The starting design was a 116-residue nanobody (VHH) that had no reliably predicted position on its target, a portion of translation initiation factor IF-2 from Pseudomonadota. Nothing was measured experimentally: all structures and binding effects were computed.

Target sequence: MSGMLSPERRETFLGNAEILEIFNITKVGKVAGCRVIEGSVERGAQVRLIRDNVVIHEGKLGTLKRFKDDVKEVHAGQECGMNFENYQDMRAGDVIECFRVEEIARTL

Starting binder sequence: QLQLVESGGGLVQAGGSMRLSCAASGTISTLVVGWHRQAPGKQRELVAKIFLGDTDYDDSVKGRFTISRDNTKNTVYLQMNSLKVEDTAVYYCAAGTLLDVQYDYWGQGTQVTVSS

Predicted complex (target, then binder):
């Protein structure tokens, strides 16, 4: 019988986007121009980068912009600019899977 | 170093149409490009912007103005229909990266005058 005290991890899918172009911005680095394909992407959410059906990176979304404006979320059918915390090796064609993680504490 | 040159302005009667062009000296496909206008005695205001395939408009011009881009010509257009006297202004093309709030590159402007 389980009396586990370690937290459970629950992931909720939010959406995905495809990287269309990579912009190299002087003094800032690479920024991905994306189109949201399904659901939504959200500022501060967890992301997986998928290349050729393989997860190549998992991390956090950094900047999320519509045009030049910082936004909280972008929905399917819209385009946006994004970068990722401590990650610069994205390429056009990569898929960004956006999800939320909740850790649920367990007590006796 | 990017230079922007507007053209297509002039005099038009209210209700008429006019197309402005913004020719860039280099690649603009990675930039946010906006059309701004400044009427006499007023502050400059953004009226339309384009980035990748998305467009957005100020409420005062929605349904009347259309921004578009031809990346092979490095040119952005503003099609203005159903013009009103209040649309009279100097129209400026501007471009910048999506990471900066401000636009880095500005054209010299083209005058649009809508007569009643």
């Amino acid at each position: 019988m389980s009396g586990m005290l370690s937290p459970e991890r629950r992931e909720t899918f939010l959406g995905n986007a495809e990287i269309l172009e990579i912009f190299n911005i002087t003094k800032v680095g690479k920024v991905a121009g994306c189109r949201v394909i399904e659901g939504s992407v959200e500022r501060g959410a967890q992301v997986r980068l998928i290349r050729d059906n393989v997860v190549i990176h998992e991390g956090k979304l950094g900047t999320l912009k519509r045009f030049k404006d910082d936004v909280k979320e972008v929905h399917a059918g819209q385009e946006c600019g994004m970068n990722f915390e401590n990650y610069q090796d994205m390429r056009a064609g990569d898929v960004i899977e956006c999800f939320r993680v909740e850790e649920i504490a367990r007590t006796l | 170093q990017l230079q922007l040159v507007e053209s297509g302005g002039g005099l038009v009667q209210a209700g008429g149409s006019m197309r402005l062009s913004c020719a860039a000296s280099g690649t603009i496909s990675t930039l946010v490009v906006g059309w701004h206008r400044q009427a006499p005695g007023k502050q400059r205001e953004l009226v339309a912007k384009i980035f990748l395939g998305d467009t957005d408009y100020d409420d005062s011009v929605k349904g009347r103005f259309t921004i578009s881009r031809d990346n092979t010509k490095n040119t952005v257009y503003l099609q203005m229909n159903s013009l009103k006297v209040e649309d009279t202004a100097v129209y400026y093309c501007a471009a910048g990266t999506l990471l900066d709030v401000q636009y880095d590159y500005w054209g010299q402007g083209t005058q649009v005058t809508v007569s009643s």

Residues are numbered sequentially along each chain, not by an antibody numbering scheme.

## Trial 1: K49→Y

The edit replaced a flexible, positively charged lysine in the binder's CDR2 with an aromatic tyrosine. With the starting pose uncertain, K49 had no assignable contacts. The K49→Y variant was predicted to lose affinity and was dropped. Its placement on the target was also uncertain, so no contact could explain the loss.

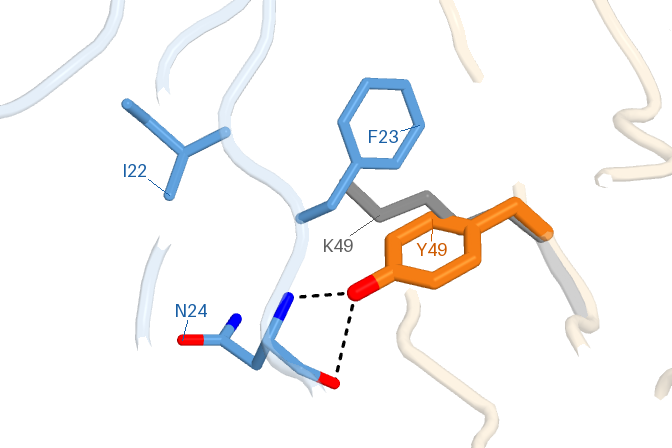
K49→Y near target I22, F23 and N24, with the old binder laid onto the new pose; in close-ups the old side chain is gray, the new one orange and target residues blue. These views use one predicted model apiece and draw its polar contacts as dashes; the description keeps to bonds found in a majority of the models.

## Trial 2: F51→K

Binder F51, a CDR2 phenylalanine whose partners were likewise unresolved, became lysine. With F51→K, the modelled binder held the target less firmly, and the starting design remained the running best. No dependable pose emerged. Trading a hydrophobic ring for a charge may have removed a useful packing surface, though this pair of structures could not show it.

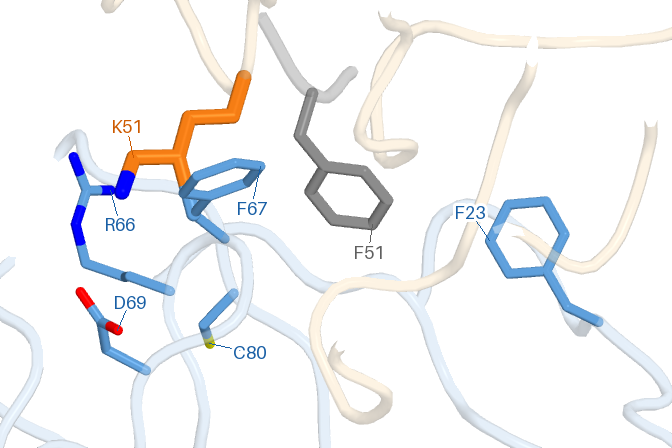
Binder edit F51→K with target F23, R66, F67, D69 and C80.

## Trial 3: D56→E

This edit lengthened binder D56 in CDR2 by one methylene while keeping its negative charge. What the aspartate touched was unknown. The model said D56→E left binding about where it was, and the edit was not carried forward. The binder still lacked a clear position, and the chemical similarity of the two acids may explain why little changed.

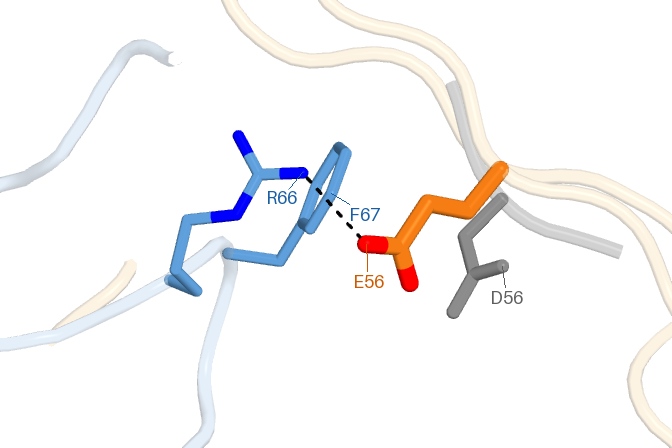
Binder edit D56→E with target R66 and F67.

## Trial 4: L98→F

In the binder's CDR3, L98, which had no trustworthy contacts, became phenylalanine. Predicted binding for the L98→F variant showed a large gain over the running best, and the edit was kept.

The binder now took a defined pose, with F98 against target F23, V31, K65, G81 and M82. This patch is largely nonpolar, as even lysine offers a hydrocarbon stem, and glycine leaves room for a ring to approach the backbone. The broad, flat phenylalanine probably filled it better than leucine could, anchoring the loop.

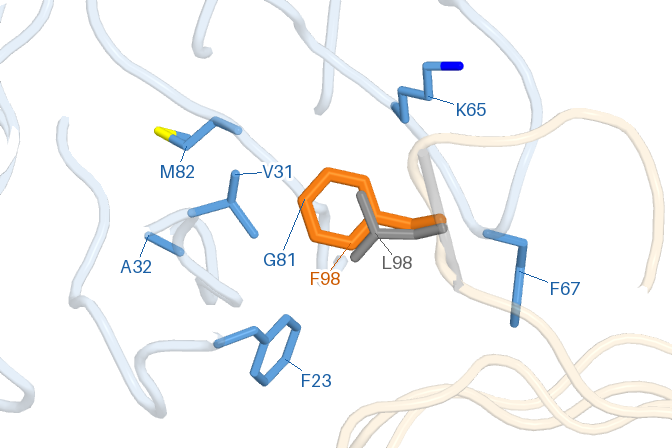
Binder edit L98→F with target F23, V31, A32, K65, F67, G81 and M82.

## Trial 5: F51→T

In the new running best, binder F51 lay against target F23 and F67. The edit exchanged it for a small, polar threonine. After F51→T, the binder ended up binding far worse in the prediction, so F51 stayed. The variant could no longer be placed reliably. Threonine was probably too short to span the two target rings, and it offered no aromatic face to either.

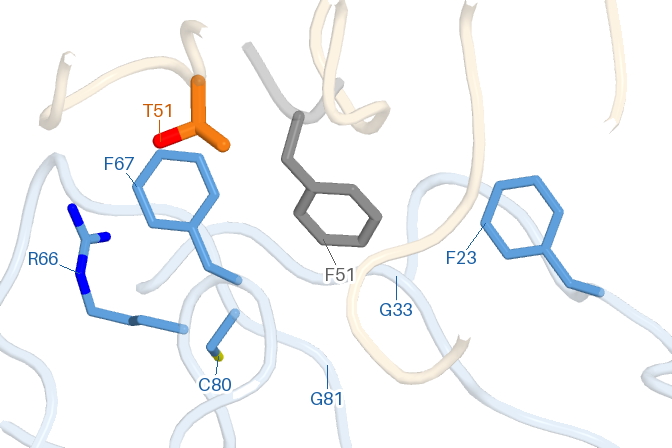
Binder edit F51→T with target F23, G33, R66, F67, C80 and G81.

## Trial 6: D100→W

Binder D100 in CDR3, which made a backbone hydrogen bond to target K68, became tryptophan. Were D100→W adopted, the target would be expected to be held much more weakly, so it was set aside. The defined pose was lost. Although a backbone bond needs no particular side chain, the bulky indole may have disturbed the loop that presented it. Removing a negative charge near the lysine could also have contributed.

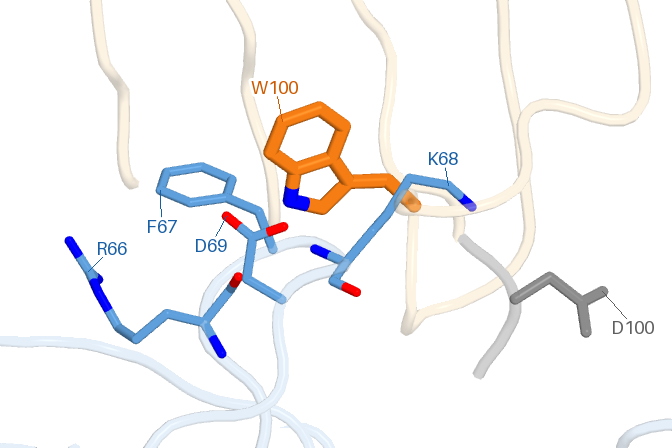
The D100→W variant laid onto the earlier design's pose, with target R66, F67, K68 and D69.

## Trial 7: Y103→W

Binder Y103 in CDR3 rested against target K68, and the edit enlarged its ring to that of tryptophan. The Y103→W variant roughly kept its predicted affinity, and the running best retained tyrosine. W103 met the same lysine and found no new partner. Either aromatic face could apparently lie along K68, with no evident benefit from the extra area.

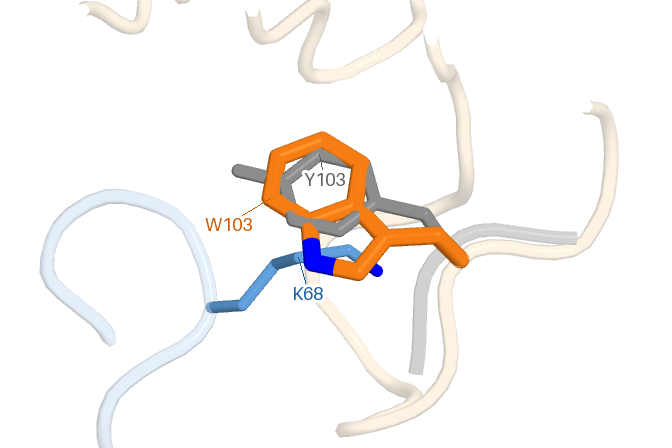
Binder edit Y103→W with target K68.

## Trial 8: V101→W

Tryptophan next replaced binder V101, a CDR3 residue that only grazed target K68. With V101→W, the binder held the target far less firmly in the model, and valine was retained. No credible pose remained from which to read new contacts. A light contact did not necessarily mean spare room: the large ring may have crowded the interface or changed the shape of CDR3.

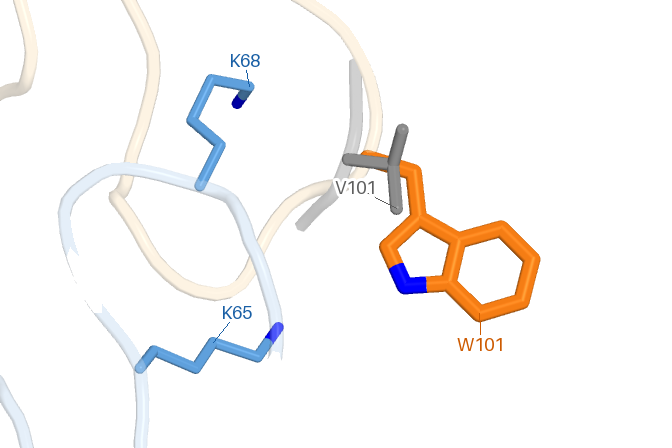
Binder edit V101→W with target K65 and K68.

## Trial 9: D100→P

Binder D100, with its backbone hydrogen bond to target K68, was this time changed to proline. The model said D100→P greatly weakened the interface, and the edit was discarded. The binder's position again became uncertain. Proline restricts the backbone and lacks an amide hydrogen, either of which could upset a hydrogen-bonded loop. Since tryptophan also fared badly here, the shared cause may have been loss of the aspartate or of the loop shape it supported.

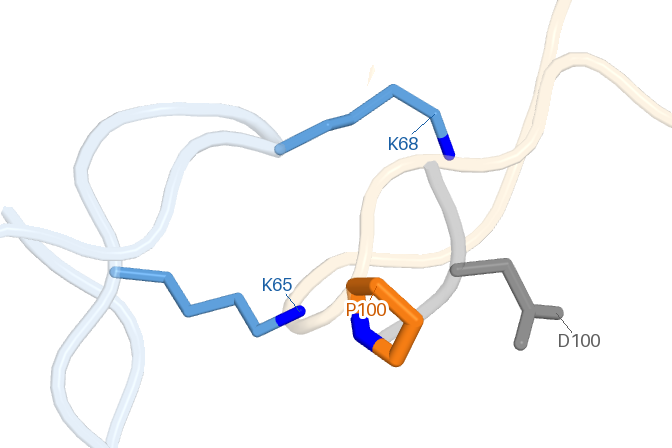
The D100→P variant laid onto the earlier design's pose, with target K65 and K68.

## Trial 10: G53→E

Binder G53 in CDR2 made a backbone hydrogen bond to target E79, and the edit gave it a glutamate side chain. Computed binding for G53→E came out as a loss relative to the running best, which kept its glycine. E53 preserved the backbone bond but added no contact. Bringing another negative charge next to E79 plausibly introduced repulsion with nothing to offset it.

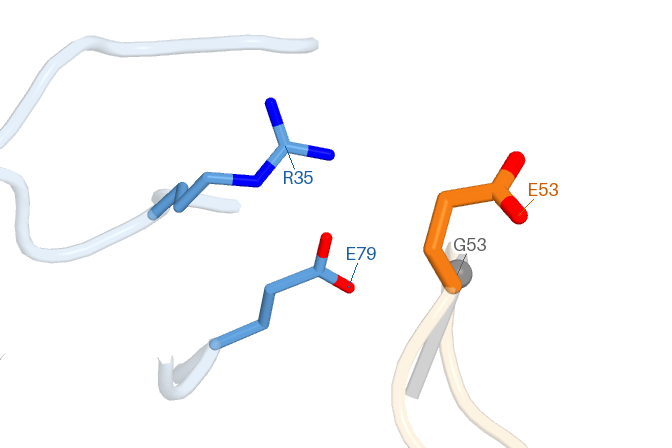
Binder edit G53→E with target R35 and E79.

## Trial 11: T30→A

In the binder's CDR1, T30 touched target F23. Trimming it to alanine removed a hydroxyl and a methyl group. With T30→A, the binder ended up with better predicted binding, and the edit joined L98→F in the running best.

A30 still touched F23, so the contacts alone did not explain the gain. A small nonpolar side chain may have sat more comfortably against the ring, with no hydroxyl to be stripped of water.

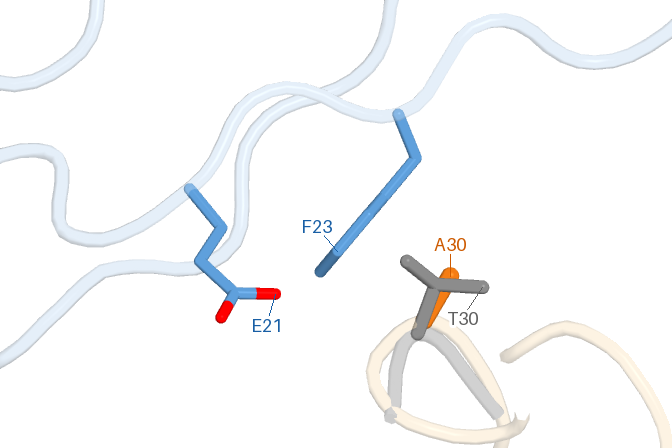
Binder edit T30→A with target E21 and F23.

## Trial 12: V32→S

Binder V32, also in CDR1, nestled against target F67 and K68 before being changed to serine. Had V32→S been adopted, the target would have been held far more weakly, according to the prediction, so valine stayed. The variant had no settled placement. Serine is smaller and polar, and it probably could not replace the hydrophobic surface that valine offered to the ring and the lysine stem of this target loop.

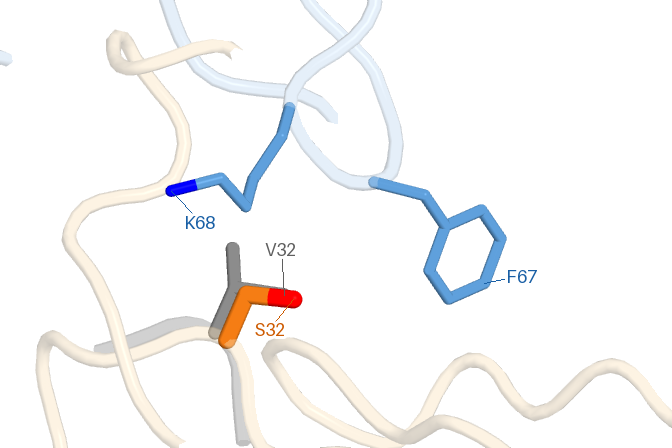
Binder edit V32→S with target F67 and K68.

## Trial 13: G53→N

Binder G53, still linked to target E79 by a backbone hydrogen bond, became asparagine. The G53→N variant gained predicted affinity, making T30→A/G53→N/L98→F the running best.

N53 kept the backbone bond, formed a further hydrogen bond to E79 and packed against it. A neutral amide can donate a hydrogen bond to a carboxylate, whereas the glutamate tried earlier would tend to repel it. Asparagine also tolerates backbone angles common for glycine, which may have helped it fit the loop.

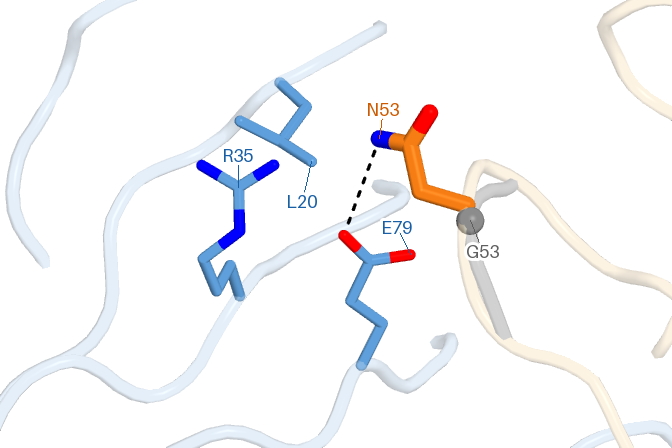
Binder edit G53→N with target L20, R35 and E79.

## Trial 14: L52→N

The neighbouring binder residue, L52, lay across target E21, G33 and E79, and it too was changed to asparagine. With L52→N, the binder was computed to hold the target much less firmly, and leucine was kept. The pose became unreliable. Despite the acidic residues nearby, leucine had probably been covering nonpolar surface formed by the glutamate stems and G33, a role for which a similarly sized polar amide was poorly suited.

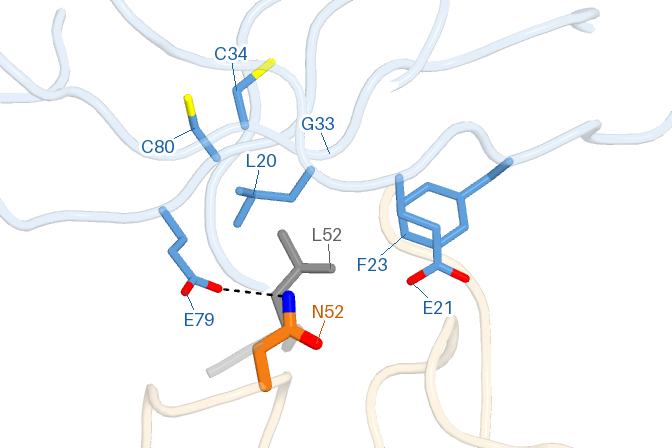
Binder edit L52→N with target L20, E21, F23, G33, C34, E79 and C80.

## Trial 15: F51→L

In the running best, binder F51 now contacted target F23, G33, F67, C80 and G81. Changing it to leucine kept the position hydrophobic but removed the ring. The model said F51→L severely weakened the interface, and it was not taken up. No new contacts could be assigned with confidence. Taken with the lysine and threonine results, this suggested that the site needed the size and flat aromatic shape of phenylalanine as well as its hydrophobicity.

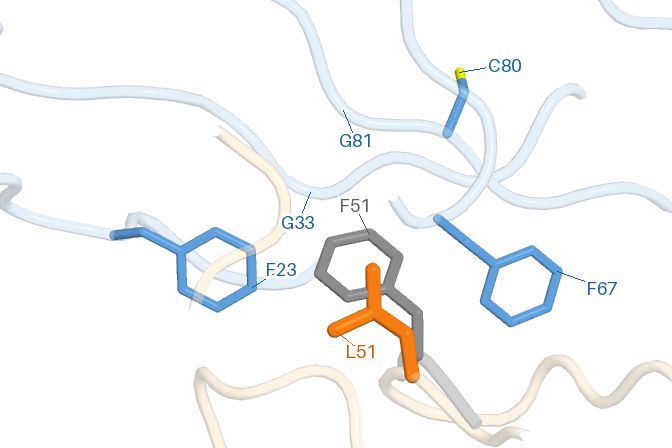
Binder edit F51→L with target F23, G33, F67, C80 and G81.

## Trial 16: T97→E

Binder T97 in CDR3 leaned on target I25 and made a backbone hydrogen bond to target K68. It was replaced with glutamate. Predicted binding for T97→E showed a large loss relative to the running best, which stayed unchanged. The variant lost its defined position on the target. Any attraction to K68 was evidently not enough, perhaps because a long, charged side chain fitted poorly where compact threonine had met the nonpolar I25.

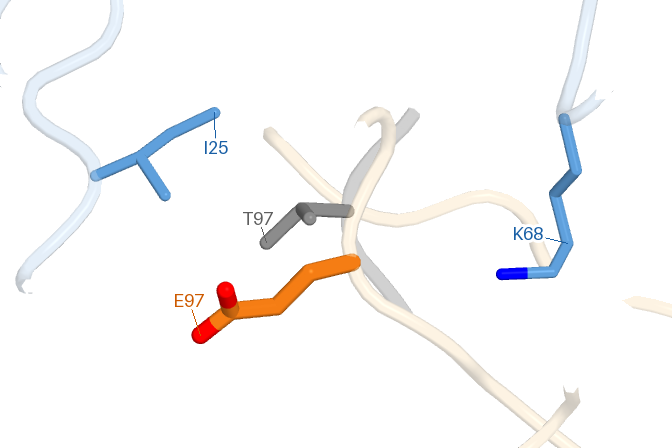
Binder edit T97→E with target I25 and K68.

## The final design

The best design overall carried T30→A/G53→N/L98→F. It was predicted to bind far better than the start, although its interface was modelled with only moderate confidence.

Final binder sequence: QLQLVESGGGLVQAGGSMRLSCAASGTISALVVGWHRQAPGKQRELVAKIFLNDTDYDDSVKGRFTISRDNTKNTVYLQMNSLKVEDTAVYYCAAGTFLDVQYDYWGQGTQVTVSS

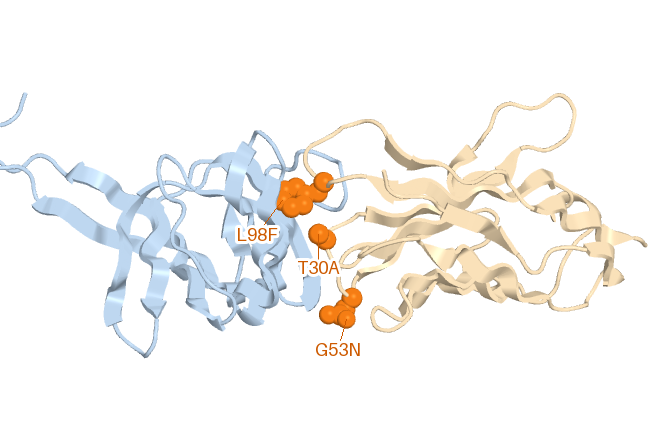
The whole final complex, with the target pale blue, the binder pale orange and the side chains that differ from the start as orange spheres.

## What this target wants

The predictions favored phenylalanine at binder positions 51 and 98, both reaching the strand surface around target F23 and G81. Leucine was far poorer at either position. Around these rings they favored nonpolar side chains of fitting size: a small A30 against target F23, V32 against target F67 and K68, and L52 over target G33. Binder L99 extended the packing to target I25 and V28, but was never varied.

The polar contacts centred on target E79 and K68. At E79, the predictions favored a neutral hydrogen-bond donor, binder N53, beside the untested binder D54, which also bonded to E79 and formed a salt bridge with target R66. Target K68 was held by backbone hydrogen bonds from binder T97, D100 and Q102, and by a ring at binder position 103, where tyrosine and tryptophan served about equally.

The binder changes to avoid, on these predictions, were removing the ring at 51 or 98, making 32 or 52 polar, and placing glutamate at 53 or 97. The models also favored leaving the CDR3 stretch along target K68 undisturbed, with no tryptophan at 100 or 101 and no proline at 100.